Design review: a minibinder against an EthD domain-containing protein

The target was an EthD domain-containing protein, with the sequence: MADRLMLVFTNPIQGQDEAFNDWYDTRHVVDVLNVPGVVAVQRYDLAPMTLPDGDAAPAELPPPAHRYLAVYELADDPDSVMNEFLSRAADGRLPLSETLDLTSISMTTWSARGERTTVT

The starting binder was: NKEEIKENVKKFIKKVRRQFRQRFKETGGSGGDDEEEIIELVFDLAIEYLEEPSDDGPDEDEFRKYAADIIKLLFLLVQFFRQSQ

Folding the sequences together gives this model.
Amino acid sequence: MADRLMLVFTNPIQGQDEAFNDWYDTRHVVDVLNVPGVVAVQRYDLAPMTLPDGDAAPAELPPPAHRYLAVYELADDPDSVMNEFLSRAADGRLPLSETLDLTSISMTTWSARGERTTVT
Amino acid sequence: NKEEIKENVKKFIKKVRRQFRQRFKETGGSGGDDEEEIIELVFDLAIEYLEEPSDDGPDEDEFRKYAADIIKLLFLLVQFFRQSQ
């Protein structure tokens, strides 16, 4: 369990989910795991929250911005790992699929706050 | 090879620019002109830098760092404007 993370929220180009996930699962994960300091990855699908029924539902709530999340566990300085990841994307060592919407990526780095808390 | 890396970085930046231009075209000009203007300025400056002759310019590692910084800036700007929309 790493105390440093890189969270990458993404969307596919509209209608391209199948090809996007195939590329992500079979190619992209391998390429990102080759970035020094990346030690693990877990992908997540958006699990939407159901809202109360009826006419009183808030009419102006924005939808969630992303349908997919990748959580990367890091063993090195998060900013250094992010820089190396982006430099590899830019110089062709980490090719990005045409199915990835480059205009809606959210990418942030995190450090654990204290120890992991569990029920057991 | 410095020139090969420079060309790959230019191709990547131009690919990102192409997607933003398509997004701006699809959303029209209403309400988003400031976002488009700022993002286009970032691209203009980045491409101008990347197209300068490299006779005594930055080495390969400096190009890679510059590309990473530009992409980080773009991600932050997109996130900022999305939150304000």

All structures and binding effects described here were predicted by computation, and none were measured.

Trial 1 made the swaps N8S, Q19P, F20Y and K72L in the starting binder, which served as the reference, and predicted binding was greatly reduced. The variant could not be placed reliably. Binder Q19 had hydrogen-bonded to the backbone of target L100 and L102, and binder K72 had formed a salt bridge with target D79. Proline probably removed the former bonds and disturbed helix 1.

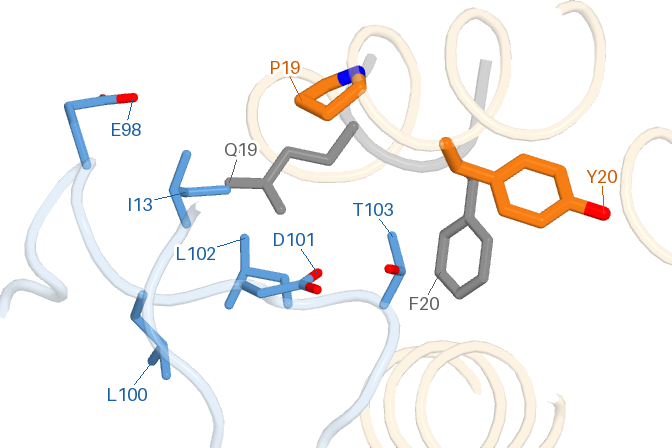
Q19P and F20Y are laid onto the earlier pose near target L100, L102 and T103, with old side chains gray, new ones orange and target residues blue. Dashes in these pictures mark polar contacts in a single prediction; the text counts only contacts that most of the models share.

Trial 2, with K15Y, V16Y, A68N and R82Q, underperformed badly in silico and gave no trustworthy complex. Tyrosine could not keep binder K15's salt bridge to target E98, and asparagine may have been too polar where binder A68 had rested on target L86.

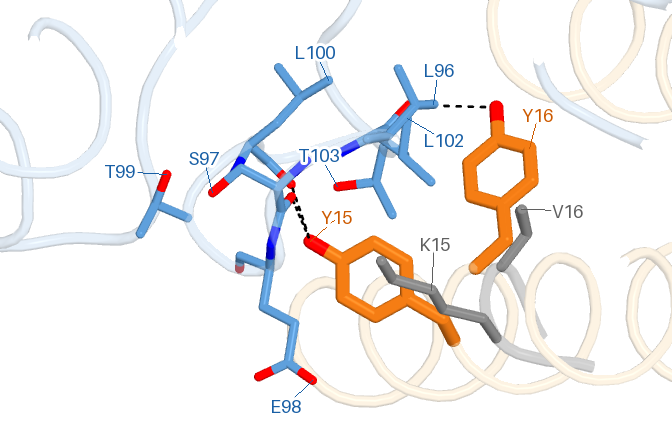
K15Y and V16Y are shown beside target L96, E98 and L102.

Trial 3 combined N8S, V9E, F12K and Q79A and was predicted to bind far worse. Its placement was uncertain, but binder V9 and F12 had covered target A89, A90, D91 and L96. Charges plausibly suited this largely nonpolar patch poorly, especially a glutamate beside the acidic D91.

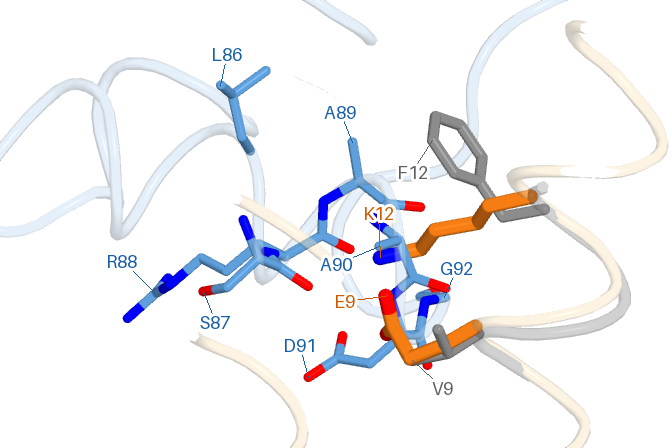
F12K and V9E are overlaid on the earlier pose near target A89, A90 and D91.

In trial 4, I5R, V9M, I71Y and K72L sharply reduced predicted binding, leaving no dependable model. Binder I71 and K72 had both lain against target L86, and K72 had also bonded to target D79 and N83. Crowding by tyrosine or the loss of those polar links may have contributed.

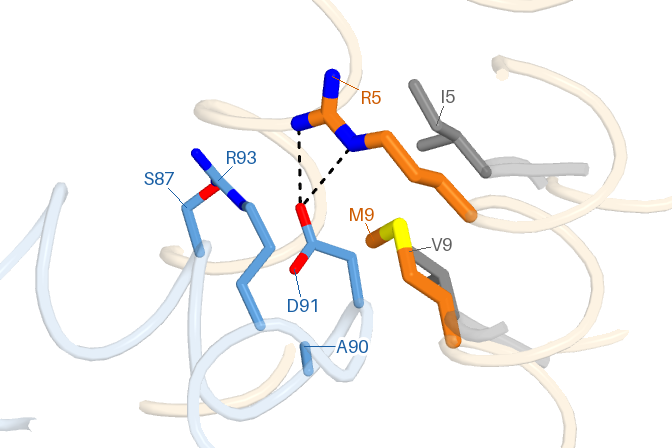
V9M and I5R appear with target A90, D91 and R93.

Trial 5 paired K15M with F20I, and predicted binding was essentially unchanged, so neither was kept. Binder M15 traded lysine's salt bridge and backbone hydrogen bond for packing on target E98 and L102, while binder I20 only grazed target T103. The charge at position 15 therefore seemed dispensable.

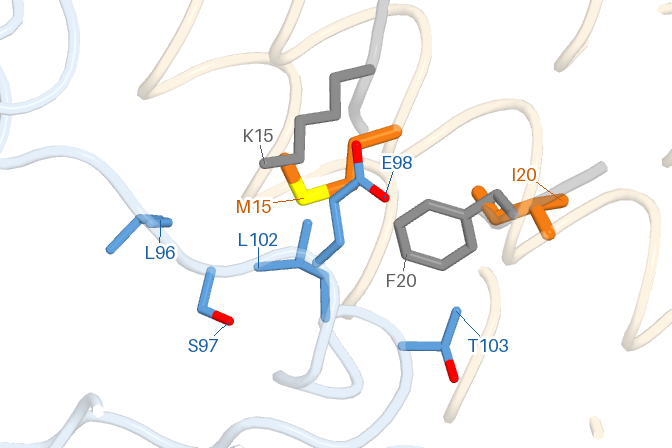
K15M and F20I are shown with target E98, L102 and T103.

Trial 6 introduced V9I, K15L, R23L and A68N, a set expected to hurt severely. No clear binding mode emerged. Leucine could not reproduce binder R23's hydrogen bonds to target T103, and position 68 again turned polar beside target L86; either could have mattered.

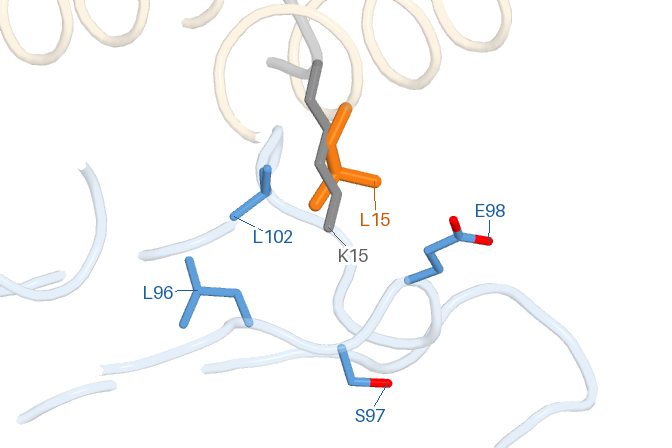
K15L is shown near target L96, E98 and L102.

Trial 7, with F12I and I71L, outperformed the starting binder in silico and became the reference. Binder F12 had packed against target A89, A90 and L96, whereas the smaller I12 made only glancing contact. Binder residue 71, on helix 3, shifted from target L86 to A89 and A90, and binder I5 settled onto target A90 and D91. This repacking apparently outweighed the backbone hydrogen bonds lost by binder N8 and K15, though neither swap was tested alone.

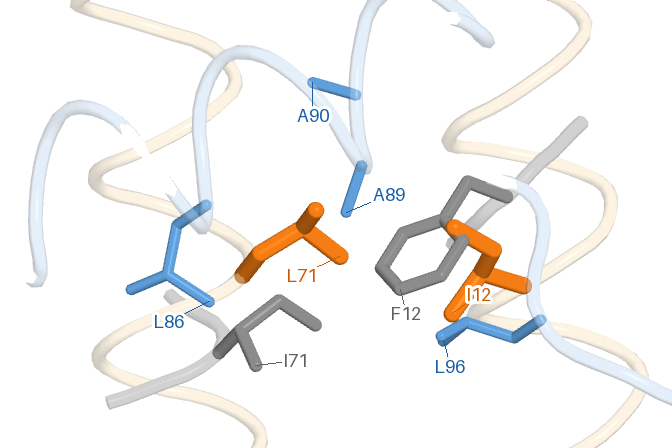
F12I and I71L appear with target L86, A89, A90 and L96.

Trial 8 tried R18E, R23H, A68V and V78L and was predicted to bind worse. Binder position 18 lost its salt bridge to target E98, H23 lost contact with target T103, and binder L78 barely reached that threonine. Binder V68 still met target L86 and S87, so the losses elsewhere seemed the likelier cause.

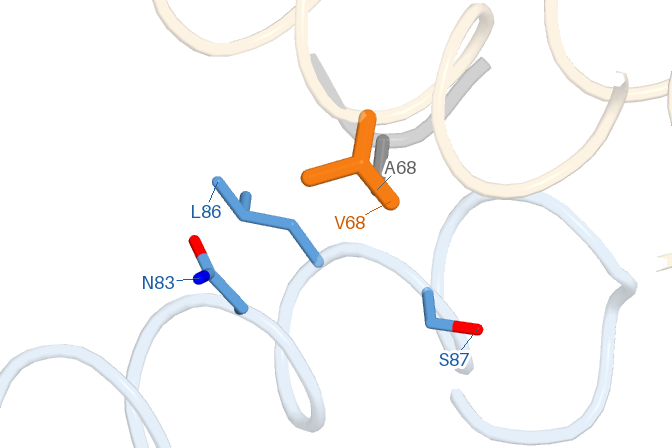
A68V is shown beside target N83, L86 and S87.

With N8L, K15E, R23I and L71K, trial 9 underperformed heavily in silico, and its position on the target was unresolved. Binder E15 would presumably repel target E98, the lysine's former partner, while binder K71 would bring a charge to target A89 and A90.

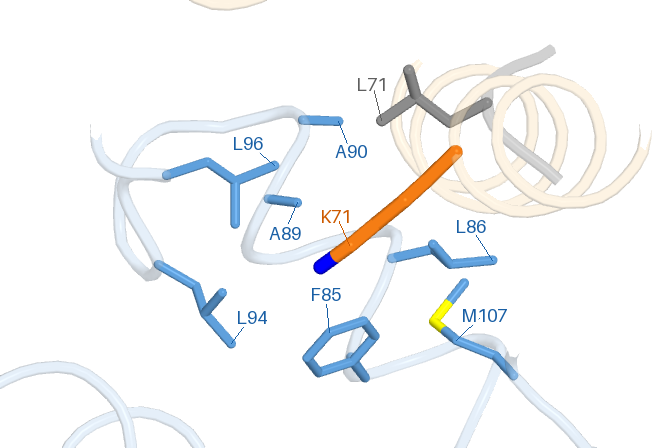
L71K is laid onto the earlier pose near target L86, A89 and A90.

Trial 10 made I5K, I12K, R64K and L71I, and predicted binding fell steeply. Without a credible structure, the cause stayed open. Binder I5 and I12 had sat by target A90 and A89, where lysines were probably costly to bury.

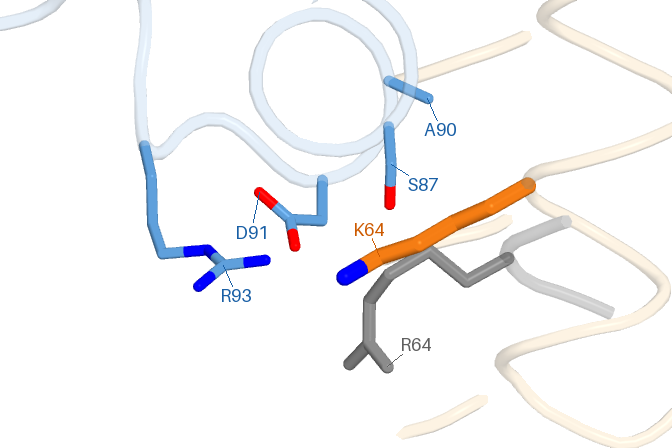
R64K is overlaid on the earlier pose beside target S87, D91 and R93.

The swaps of trial 11, V9I, I12T, A67L and K72P, were expected to hurt greatly. The new contacts could not be established, but proline likely distorted helix 3 as well as removing binder K72's links to target D79, N83 and L86.

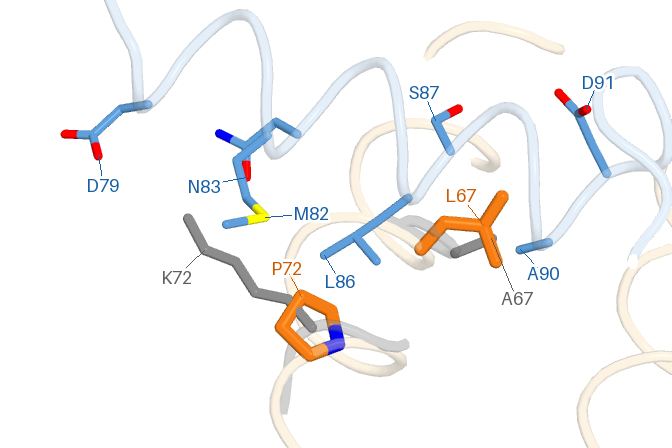
K72P and A67L appear with target D79, N83, L86 and A90.

Trial 12 carried I5Y, A68G, L71V and F75E and was predicted to bind much worse, with no settled arrangement. Binder F75 had lain against target L102, I105 and M107, a greasy surface unlikely to accept glutamate. Glycine may also have loosened helix 3.

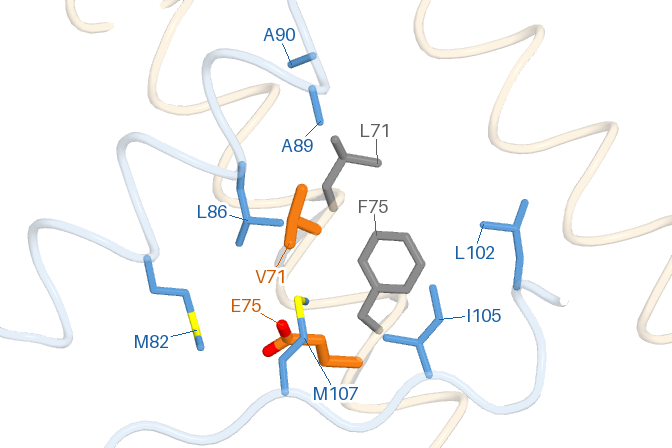
F75E and L71V are laid onto the earlier pose near target A89, I105 and M107.

In trial 13, N8Q and L41A left predicted binding about the same, and the reference stayed. The longer binder Q8 packed on target A90 and G92, which asparagine had only brushed, without evident benefit. Binder position 41, on helix 2, had no lasting target contact in either form.

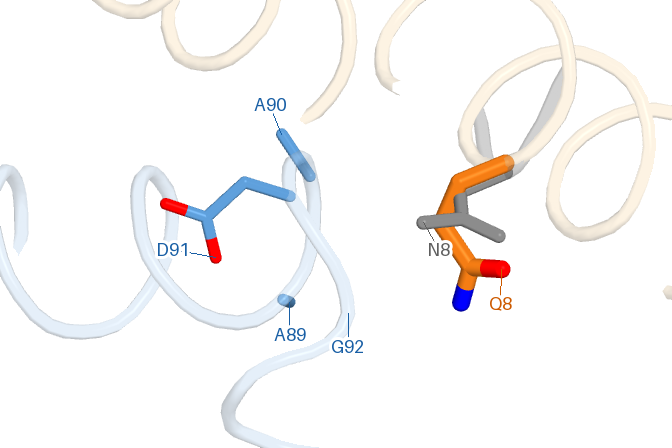
N8Q is shown with target A90, D91 and G92.

Trial 14, with K15R and F20P, underperformed in silico. Binder R15 kept the salt bridge to target E98 and added hydrogen bonds to the backbone of target L96, S97 and L100. However, binder P20 scarcely met target T103, and binder Q19 stopped packing on target L102. A proline in helix 1 probably cost more than the new bonds returned.

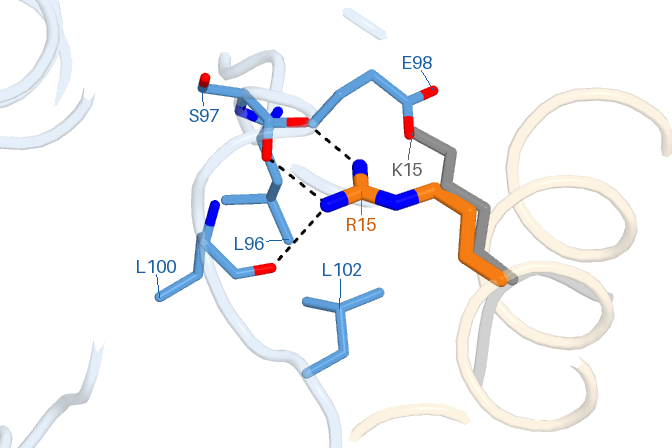
K15R appears beside target L96, S97, E98 and L100.

Trial 15 combined K15M, D61E, R64L and F75W; predicted binding improved, and this design became the reference. Binder W75 kept target I105 and M107 and reached M82 in place of L102. Binder L64 gave up a salt bridge to target D91 but packed on target S87, A90 and D91, and no longer set a positive charge near target R93. Binder M15 lay across target L96, E98 and L102, while binder E61 made no steady contact. Broader nonpolar packing seemed to outweigh the lost salt bridges. Since K15M had been part of a neutral pair in trial 5, positions 64 and 75 were the likelier contributors.

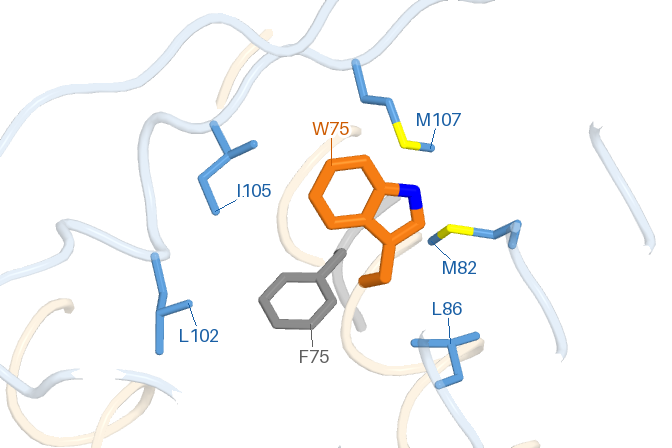
F75W is shown with target M82, I105 and M107.

Trial 16 tested N8Q, F20I, W75M and Q85L and was predicted to bind worse. Binder M75 only skimmed target M107, giving up tryptophan's broad packing, and binder Q8 lost the hydrogen bonds that N8 now made to the backbone of target A90 and D91. Both losses plausibly mattered, whereas binder I20 still met target T103 and binder L85 stayed off the interface.

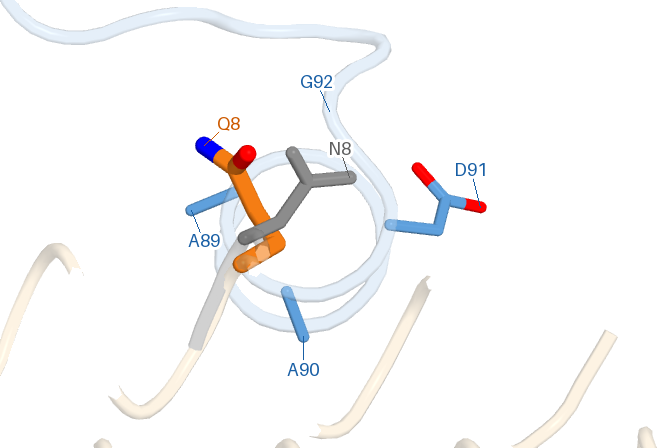
N8Q appears near target A89, A90, D91 and G92.

In trial 17, R23N and A68L greatly reduced predicted binding. The shorter binder N23 lost the hydrogen bond to target T103. Binder L68 touched target S87 as well as L86, but binder L64 came off target A90, and binder L71 off both A89 and A90. The added bulk may have propped helix 3 away from the target.

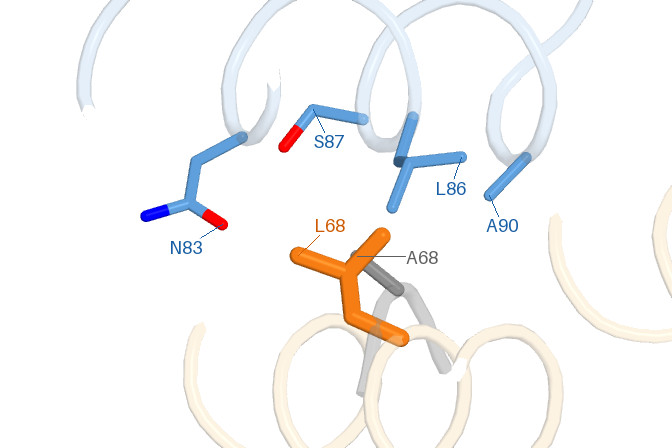
A68L is shown beside target L86, S87 and A90.

The best design was that of trial 15, which carried F12I, K15M, D61E, R64L, I71L and F75W. It was predicted to bind far better than the start, with a confidently modelled interface.

Its sequence was: NKEEIKENVKKIIKMVRRQFRQRFKETGGSGGDDEEEIIELVFDLAIEYLEEPSDDGPDEEEFLKYAADILKLLWLLVQFFRQSQ

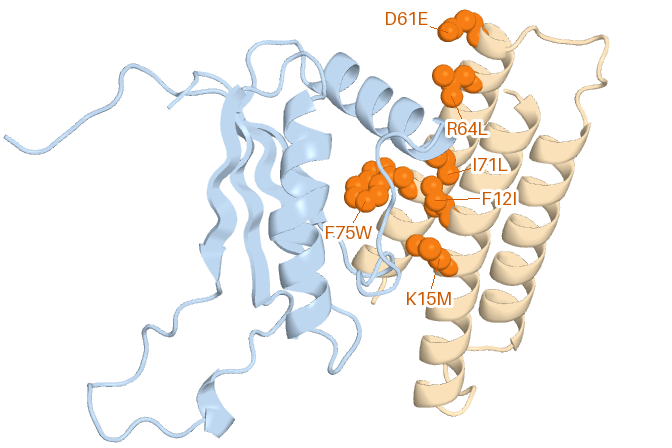
The whole final complex is shown with the target pale blue, the binder pale orange and side chains that differ from the start as orange spheres.

The predictions favored a largely nonpolar face on binder helices 1 and 3, although swaps always came in groups and single-position preferences remained inferences. Aliphatic side chains at binder positions 5, 9, 12, 64 and 71 covered the area around target A89 and A90, with a small alanine at 68 against target L86. A large aromatic at binder 75 suited target M82, I105 and M107, and methionine served at binder 15 beside target L96 and L102.

Around this face, the favored design kept hydrogen-bonding side chains: binder N8, Q19, Q79 and R82 to the target backbone, binder R23 to target T103, and binder K72 to target N83. The predictions disfavored sets that put proline in either contact helix, placed charges at binder 5, 9, 12, 71 or 75, or replaced binder R23 or A68.